# Fitting an antibody to a Paenibacillus recombinase

We start with an antibody Fv whose heavy chain (HC) and light chain (LC) lie across helices, a strand and loops of a recombinase family protein from Paenibacillus.

Target: MKAMAILRDSSFESAEEQRLSITSFAQSENIKVAYWHQIFEDNYAGIYDKLPKLDAVIVTKVSRISKEVKMLDEFKKTLYKNGVKLISMFS

Starting design: VH: QVQLVQSGAEVKKPGSSVKVSCKASGGSSRFPIIHWVRQAPGQGLEWMGGIILKIGMADYNQRFKGRVTITADESTSTAYMELSSLRSEDTAVYYCARSIIIYLGGNYFDYWGQGTLVTVSS VL: DIVMTQTPLSLSVTPGQPASISCRSSQSLLFSKDGNLLHWYLQKPGQSPQLLIYFASKRASGVPDRFSGSGSGTDFTLKISRVEAEDVGVYYCMQTLLEPFTFGQGTKLEIK

Modelled complex:
Amino acid sequence: MKAMAILRDSSFESAEEQRLSITSFAQSENIKVAYWHQIFEDNYAGIYDKLPKLDAVIVTKVSRISKEVKMLDEFKKTLYKNGVKLISMFS
Amino acid sequence: QVQLVQSGAEVKKPGSSVKVSCKASGGSSRFPIIHWVRQAPGQGLEWMGGIILKIGMADYNQRFKGRVTITADESTSTAYMELSSLRSEDTAVYYCARSIIIYLGGNYFDYWGQGTLVTVSS
Amino acid sequence: DIVMTQTPLSLSVTPGQPASISCRSSQSLLFSKDGNLLHWYLQKPGQSPQLLIYFASKRASGVPDRFSGSGSGTDFTLKISRVEAEDVGVYYCMQTLLEPFTFGQGTKLEIK
Repeated sequence: MKAMAILRDSSFESAEEQRLSITSFAQSENIKVAYWHQIFEDNYAGIYDKLPKLDAVIVTKVSRISKEVKMLDEFKKTLYKNGVKLISMFS
Repeated sequence: QVQLVQSGAEVKKPGSSVKVSCKASGGSSRFPIIHWVRQAPGQGLEWMGGIILKIGMADYNQRFKGRVTITADESTSTAYMELSSLRSEDTAVYYCARSIIIYLGGNYFDYWGQGTLVTVSS
Repeated sequence: DIVMTQTPLSLSVTPGQPASISCRSSQSLLFSKDGNLLHWYLQKPGQSPQLLIYFASKRASGVPDRFSGSGSGTDFTLKISRVEAEDVGVYYCMQTLLEPFTFGQGTKLEIK
């Protein structure tokens, strides 16, 4: 299984803490994290063109992608269209 | 059979802190998550936060920002919730509850602890 | 925060009769094709909450088939086809789409 990990720095969990958590999880589940994408100021550039090459996207929780339900819904539909699973470790 | 066993009831004074434990036993899930939910007398349920036991990654309800700390000891399969700067309105039963990591991202709580009554009074 | 609103807040039912509880969320809980992140719990008097229904419609292990869940998006329903004495307690819906995870206010079910 080949994945992209998506990170978003926060006051509760830094992007580095997220990276360590995702690495530990991916190793245990035999998942290759081929791409790492950290979102700054809601910049999603470069995520969508990688989706055809992937089996999954991994986040520590879905709010790393967005807290806006409309954006989450659009993102999930795009993953579905590309046959890409969303793995959320917490939520 | 999964079982969650919590520490005993506590009586606390305002301004102090309390630390409640939740020991998980049984089950074969690779990534159990322990959540904390409180219930004030005669009131509904309020999610406080949770922790992935194997990894130690915690998340919190922002309502409790700065007052709650959730930790874990993977070697004993035990989660801890510490609530500081206690007030009388923190009087409640504190539950732990379990979920597991799901590819769809949903976190339903399949098992609950027995609850721990914390009473805050002068 | 996603607000969960339950109706009714109290329900009194004759044994053997059906009961229906509604839960409405302030935002859609649909996460995937069949994945509504909405769950139902029962808290019997003096007990911890217990899982009844997950993902809007799937019964948890050991839950009788007289309990069923339905709905999608923002509107969800828990139905009990024939209420029994052991069904007394407070029913809660909960969403797990976005933190903080939130519960409805609860619906107290009593026997007439």

Every structure and binding change here is computed, not measured. Numbering is sequential along each chain; binder residues carry HC or LC, and unlabelled residues are the target's.

HC I33, HC H35, HC W47 and HC I52 gather around the target's F90, while HC F31 and HC I101 rest against F25. HC D59 and LC E99 form salt bridges with K61, and HC R30 forms one with E29. Each mutant is compared with the best design so far, our template.

## 1. LC F31→L

We first examine LC F31→L, and the prediction is a gain in binding over the template. Phenylalanine lies against V62, K76 and L86; leucine meets L72 instead, and the LC S32 backbone gains a hydrogen bond to D73. The smaller side chain may let the loop settle along this helix. This mutant becomes the template.

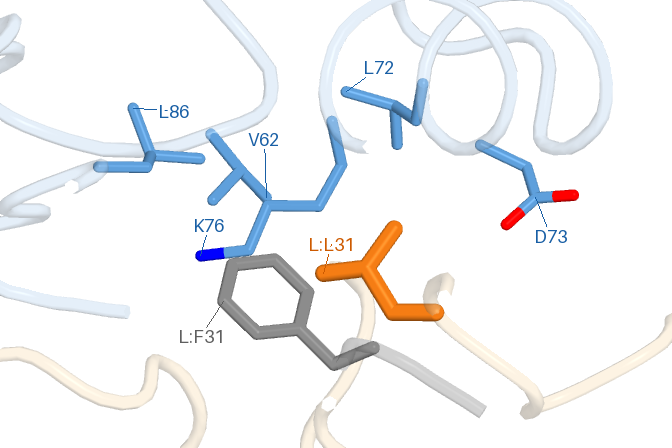
LC F31→L near L72, D73 and K76, with the old side chain gray, the new one orange and target residues blue. In every panel, a dashed line is a polar contact in that particular model; the text goes by what most predictions agree on, which may be fewer bonds.

## 2. HC M57→K and HC Y103→V

Set HC M57→K with HC Y103→V against the template, and the predicted advantage goes to the template. There, methionine touches E13, T60 and F90, and tyrosine covers I87. The mutant cannot be placed reliably, so lost reach toward I87 is only one possible cause.

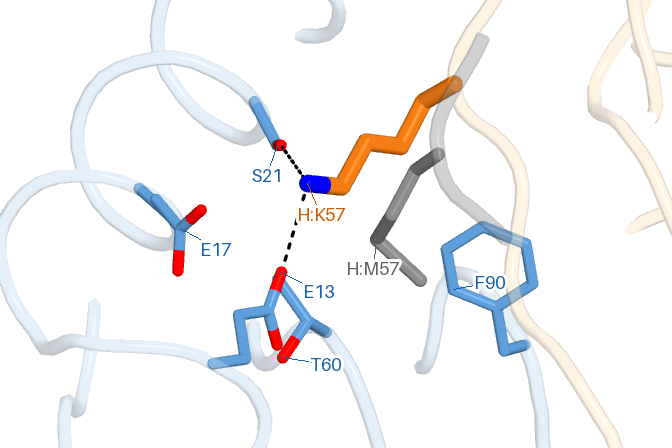
HC M57→K near E13, T60 and F90.

## 3. HC I55→R and LC S32→T

For HC I55→R with LC S32→T, the predicted outcome is a large loss of affinity. Isoleucine rests on S21 and F25, while serine touches K76 and bonds to D73 through its backbone. No dependable structure emerges; either the added charge or the added branching might interfere.

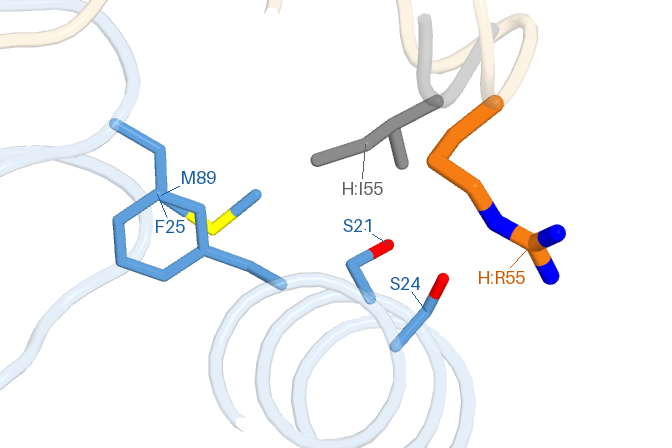
HC I55→R near S21 and F25.

## 4. HC I52→Y and HC I55→F

HC I52→Y with HC I55→F leaves us a much weaker predicted binder. The first isoleucine contacts M89 and F90, the second S21 and F25. Aromatic rings may be too bulky here, though the mutant's placement is uncertain.

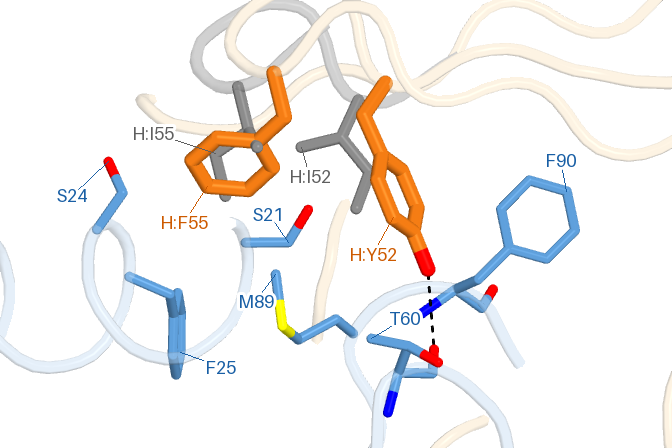
HC I52→Y and HC I55→F near F25, M89 and F90.

## 5. HC I33→L and HC I101→E

Examining HC I33→L with HC I101→E, we find computed binding about level with the template, which we keep. Leucine preserves the F90 contact. Glutamate gives up F25 and M89, and HC R30 loses a hydrogen bond to the S28 backbone, but HC I102 now meets F25, perhaps compensating.

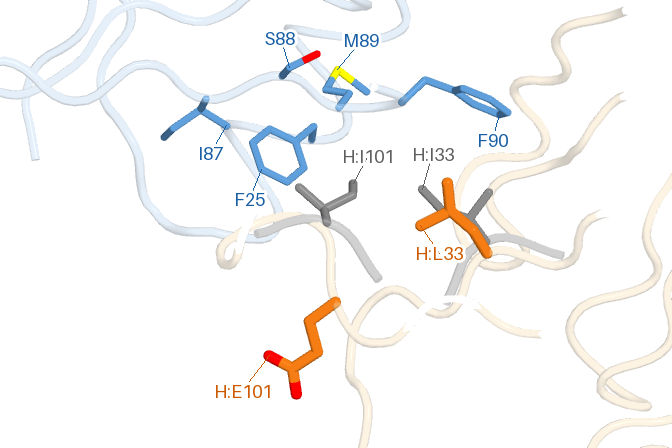
HC I33→L and HC I101→E near F25, M89 and F90.

## 6. HC G50→Y and HC G106→N

HC G50→Y with HC G106→N, versus the template: a large predicted advantage to the template. The glycines only graze F90 and S91, respectively. With no trustworthy mutant structure, we can only suspect crowding or backbone strain.

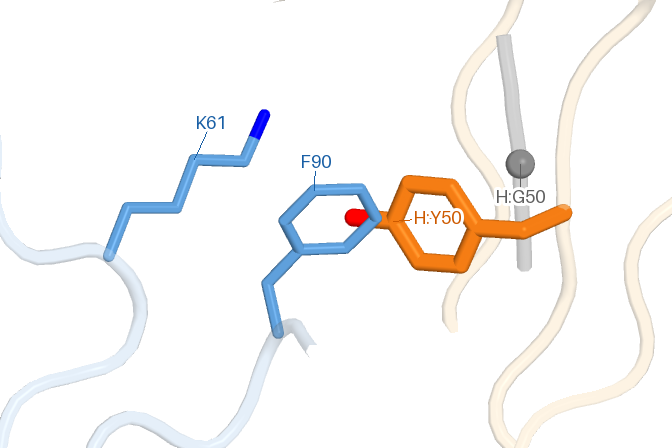
HC G50→Y near K61 and F90.

## 7. LC L31→M and LC E99→Q

For LC L31→M with LC E99→Q, predicted affinity falls sharply. Leucine sits on L72; glutamate lies against K61 and hydrogen-bonds to S91. Removing a negative charge beside lysine could be costly, but the new arrangement is unresolved and methionine may share the blame.

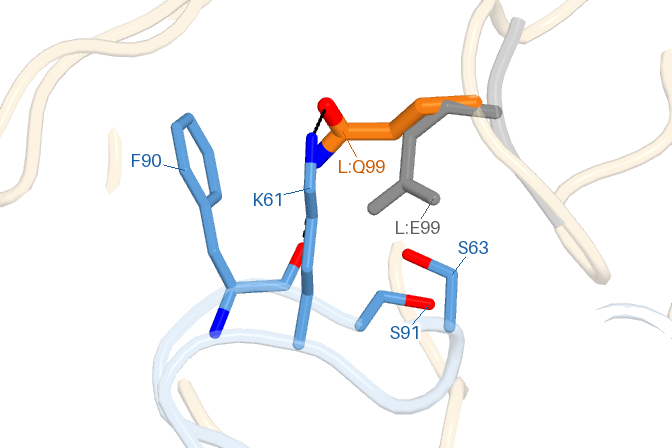
LC E99→Q near K61 and S91.

## 8. HC I33→T and LC S28→F

HC I33→T with LC S28→F leaves a binder predicted to be about equally good, so the template stays. Threonine, branched like isoleucine, still meets F90. Phenylalanine only brushes V69, as serine does, so its ring appears to add little.

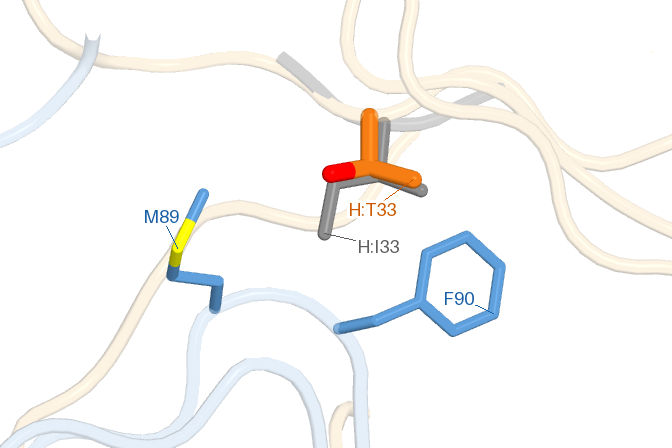
HC I33→T near M89 and F90.

## 9. LC F101→P

We examine LC F101→P next, and modelled binding is roughly at parity with the template. Proline keeps little of the ring's contact with S91. HC M57 gains S21, while LC L97 leaves V69 and HC R30 loses its bond to S28. The contacts do not clearly explain the tie, and the template stands.

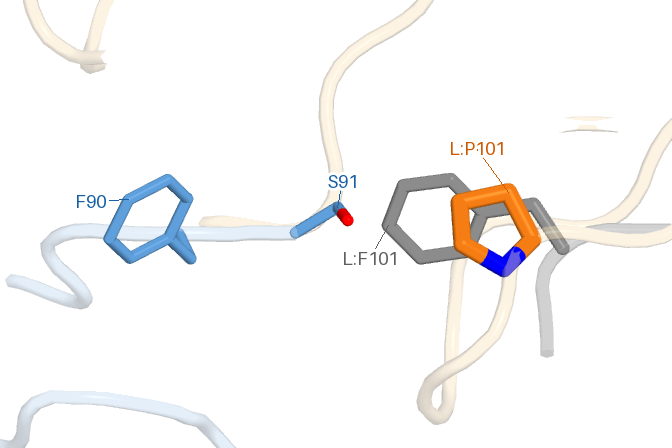
LC F101→P near F90 and S91.

## 10. HC D59→W

Put HC D59→W against the template, and predicted binding heavily favors the template. Aspartate pairs with K61 and touches F90. Tryptophan cannot form that salt bridge and is far larger; both probably matter, although no reliable structure shows where it goes.

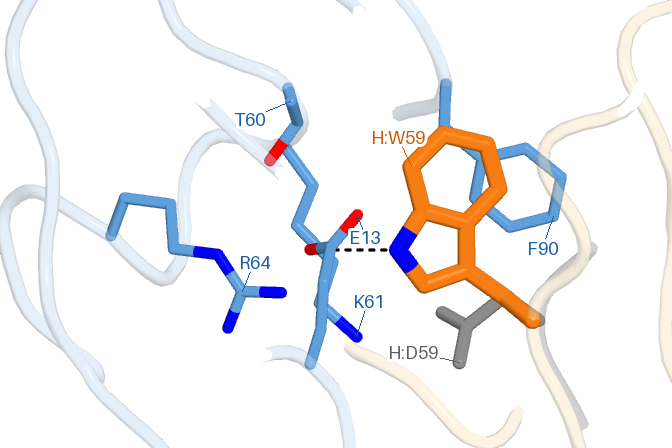
HC D59→W near K61 and F90.

## 11. HC I51→T and HC I52→A

For HC I51→T with HC I52→A, the computed outcome is a large loss of affinity. HC I51 hardly reaches F90, whereas HC I52 presses on M89 and F90. Alanine may leave that hydrophobic patch uncovered, but the mutant's geometry is uncertain and neither mutation is isolated.

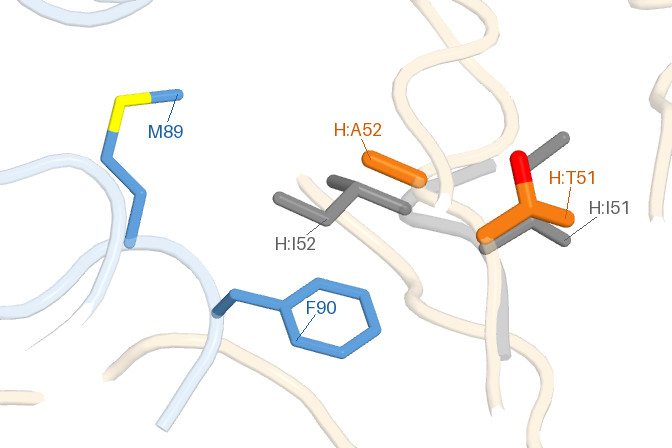
HC I51→T and HC I52→A near M89 and F90.

## 12. LC L98→V and LC E99→I

LC L98→V with LC E99→I leaves a weaker predicted binder, with no clear placement. Valine may fall short of leucine's contacts with S63 and K67. Isoleucine offers neither glutamate's charge beside K61 nor its hydrogen bond to S91.

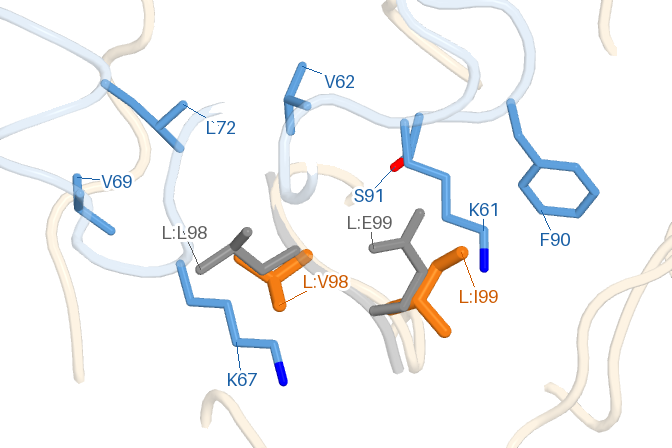
LC L98→V and LC E99→I near K61, K67 and S91.

## 13. HC M57→K and HC L104→D

When we examine HC M57→K with HC L104→D, the result is a large predicted gain in binding. Lysine keeps methionine's F90 contact and adds a salt bridge to E13. Where leucine has no steady partner, aspartate pairs with K76, touches K85 and hydrogen-bonds to the L86 backbone. HC Y103 gains M1, while HC I33 and HC W47 leave F90.

Complementary charges plausibly explain the gain. Yet the same lysine appears in mutant 2, so its company seems to matter, and we cannot divide the credit. Both mutations enter the template.

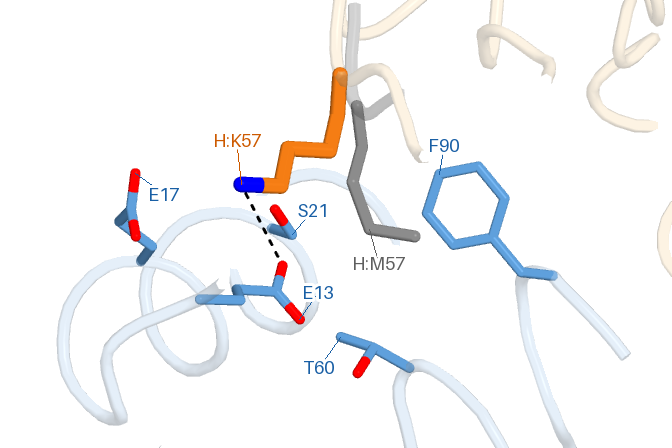
HC M57→K near E13, E17 and F90.

## 14. HC G105→S and LC S32→D

HC G105→S with LC S32→D, versus the template: predicted advantage to the template. The new serine skims L86, as glycine does, and also K76. Aspartate keeps the D73 backbone bond and the K76 contact but loses K77. HC D104 even gains a backbone hydrogen bond to K76, so the contacts are inconclusive; repulsion from D73 is one possibility.

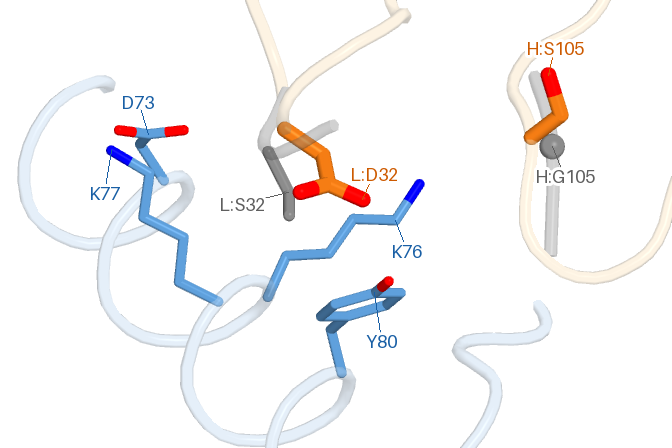
LC S32→D and HC G105→S near D73, K76 and K77.

## 15. HC G50→A and LC K33→G

For HC G50→A with LC K33→G, the predicted outcome is a gain of affinity. Alanine, like glycine, only grazes F90, and removing the lysine sacrifices contact with Y80. However, LC L31 and LC S32 trade contacts with K76 for new ones with D73, including a hydrogen bond, and HC K57 reaches S21. Glycine may let the LC loop resettle, though either mutation could be responsible. We carry both forward.

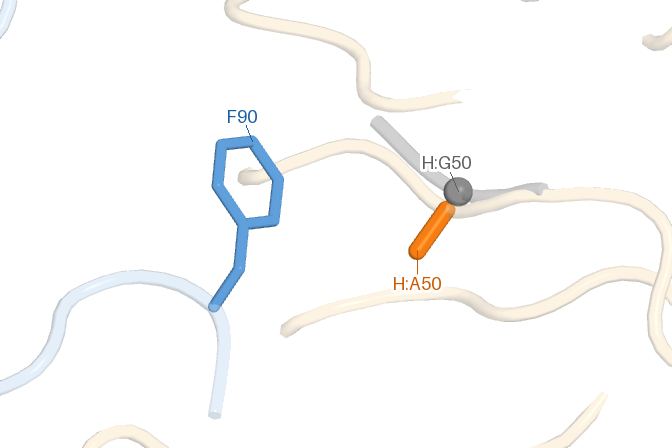
HC G50→A near F90.

## 16. LC L31→F and LC E99→D

LC L31→F with LC E99→D leaves a far weaker predicted binder. Phenylalanine exchanges L72 and D73 for V62, K76 and L86. The shorter acid forms a salt bridge with K61 but loses the S91 hydrogen bond. Elsewhere, LC S32 regains K76, HC Y103 loses F25 and LC L98 loses K67.

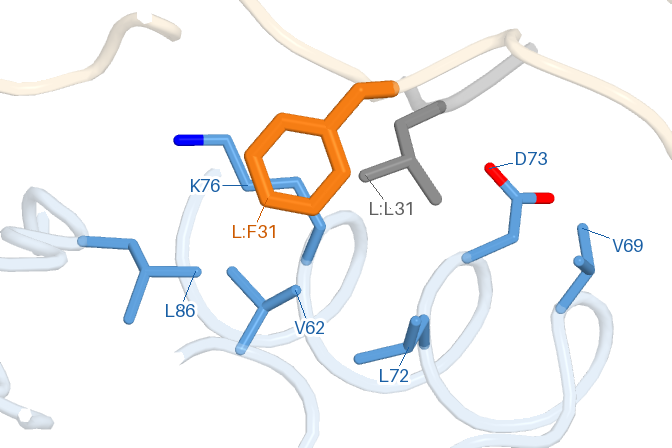
LC L31→F near V62, L72, K76 and L86.

## 17. LC L31→F

Examining LC L31→F alone, we find a large predicted loss of binding relative to the template. The ring again abandons L72 and D73, settling on K76 and L86, and LC D34 loses its salt bridge with K76. The ring may disturb that pairing. This mutation could by itself account for mutant 16, leaving the effect of LC E99→D unknown.

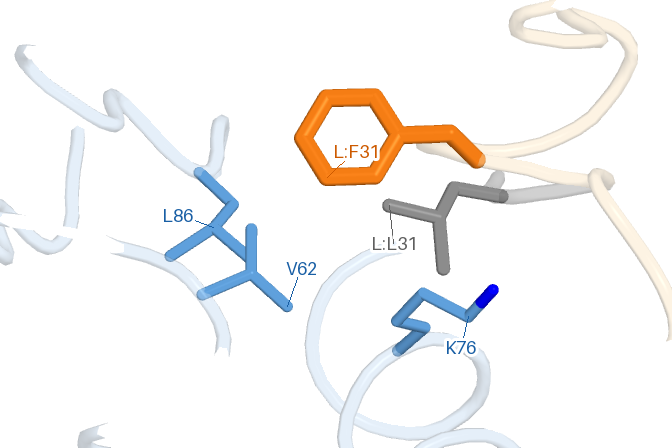
LC L31→F near V62, K76 and L86, with the old binder laid onto the new pose.

## What this target wants

The best design is mutant 15, predicted to bind far better than the start. It carries HC G50→A, HC M57→K, HC L104→D, LC F31→L and LC K33→G.

Final design: VH: QVQLVQSGAEVKKPGSSVKVSCKASGGSSRFPIIHWVRQAPGQGLEWMGAIILKIGKADYNQRFKGRVTITADESTSTAYMELSSLRSEDTAVYYCARSIIIYDGGNYFDYWGQGTLVTVSS VL: DIVMTQTPLSLSVTPGQPASISCRSSQSLLLSGDGNLLHWYLQKPGQSPQLLIYFASKRASGVPDRFSGSGSGTDFTLKISRVEAEDVGVYYCMQTLLEPFTFGQGTKLEIK

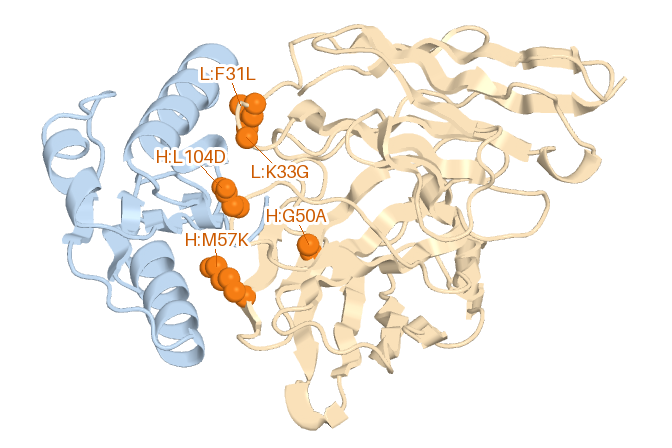
The final complex, with the target pale blue, the binder pale orange and side chains that differ from the start as orange spheres.

The predictions favor hydrophobic cover for F25, I87, M89 and F90, supplied by aliphatic HC I52 and HC I101 and aromatic HC F31 and HC Y103. Around it they favor complementary charges: acids at HC 59 and LC 99 beside K61, acids at HC 104 and LC 34 for K76, and bases at HC 57 for E13 and HC 30 for E29. Along L72 and D73, they prefer leucine at LC 31, with a hydrogen-bonding serine next door.

HC 33, HC 101 and LC 101 tolerate the substitutions tried. The clearest things to avoid are phenylalanine at LC 31 and tryptophan at HC 59. More tentatively, because the mutations come in pairs, the predictions discourage large side chains at HC 50, replacing the isoleucines at HC 52 and HC 55, and removing the charge at LC 99.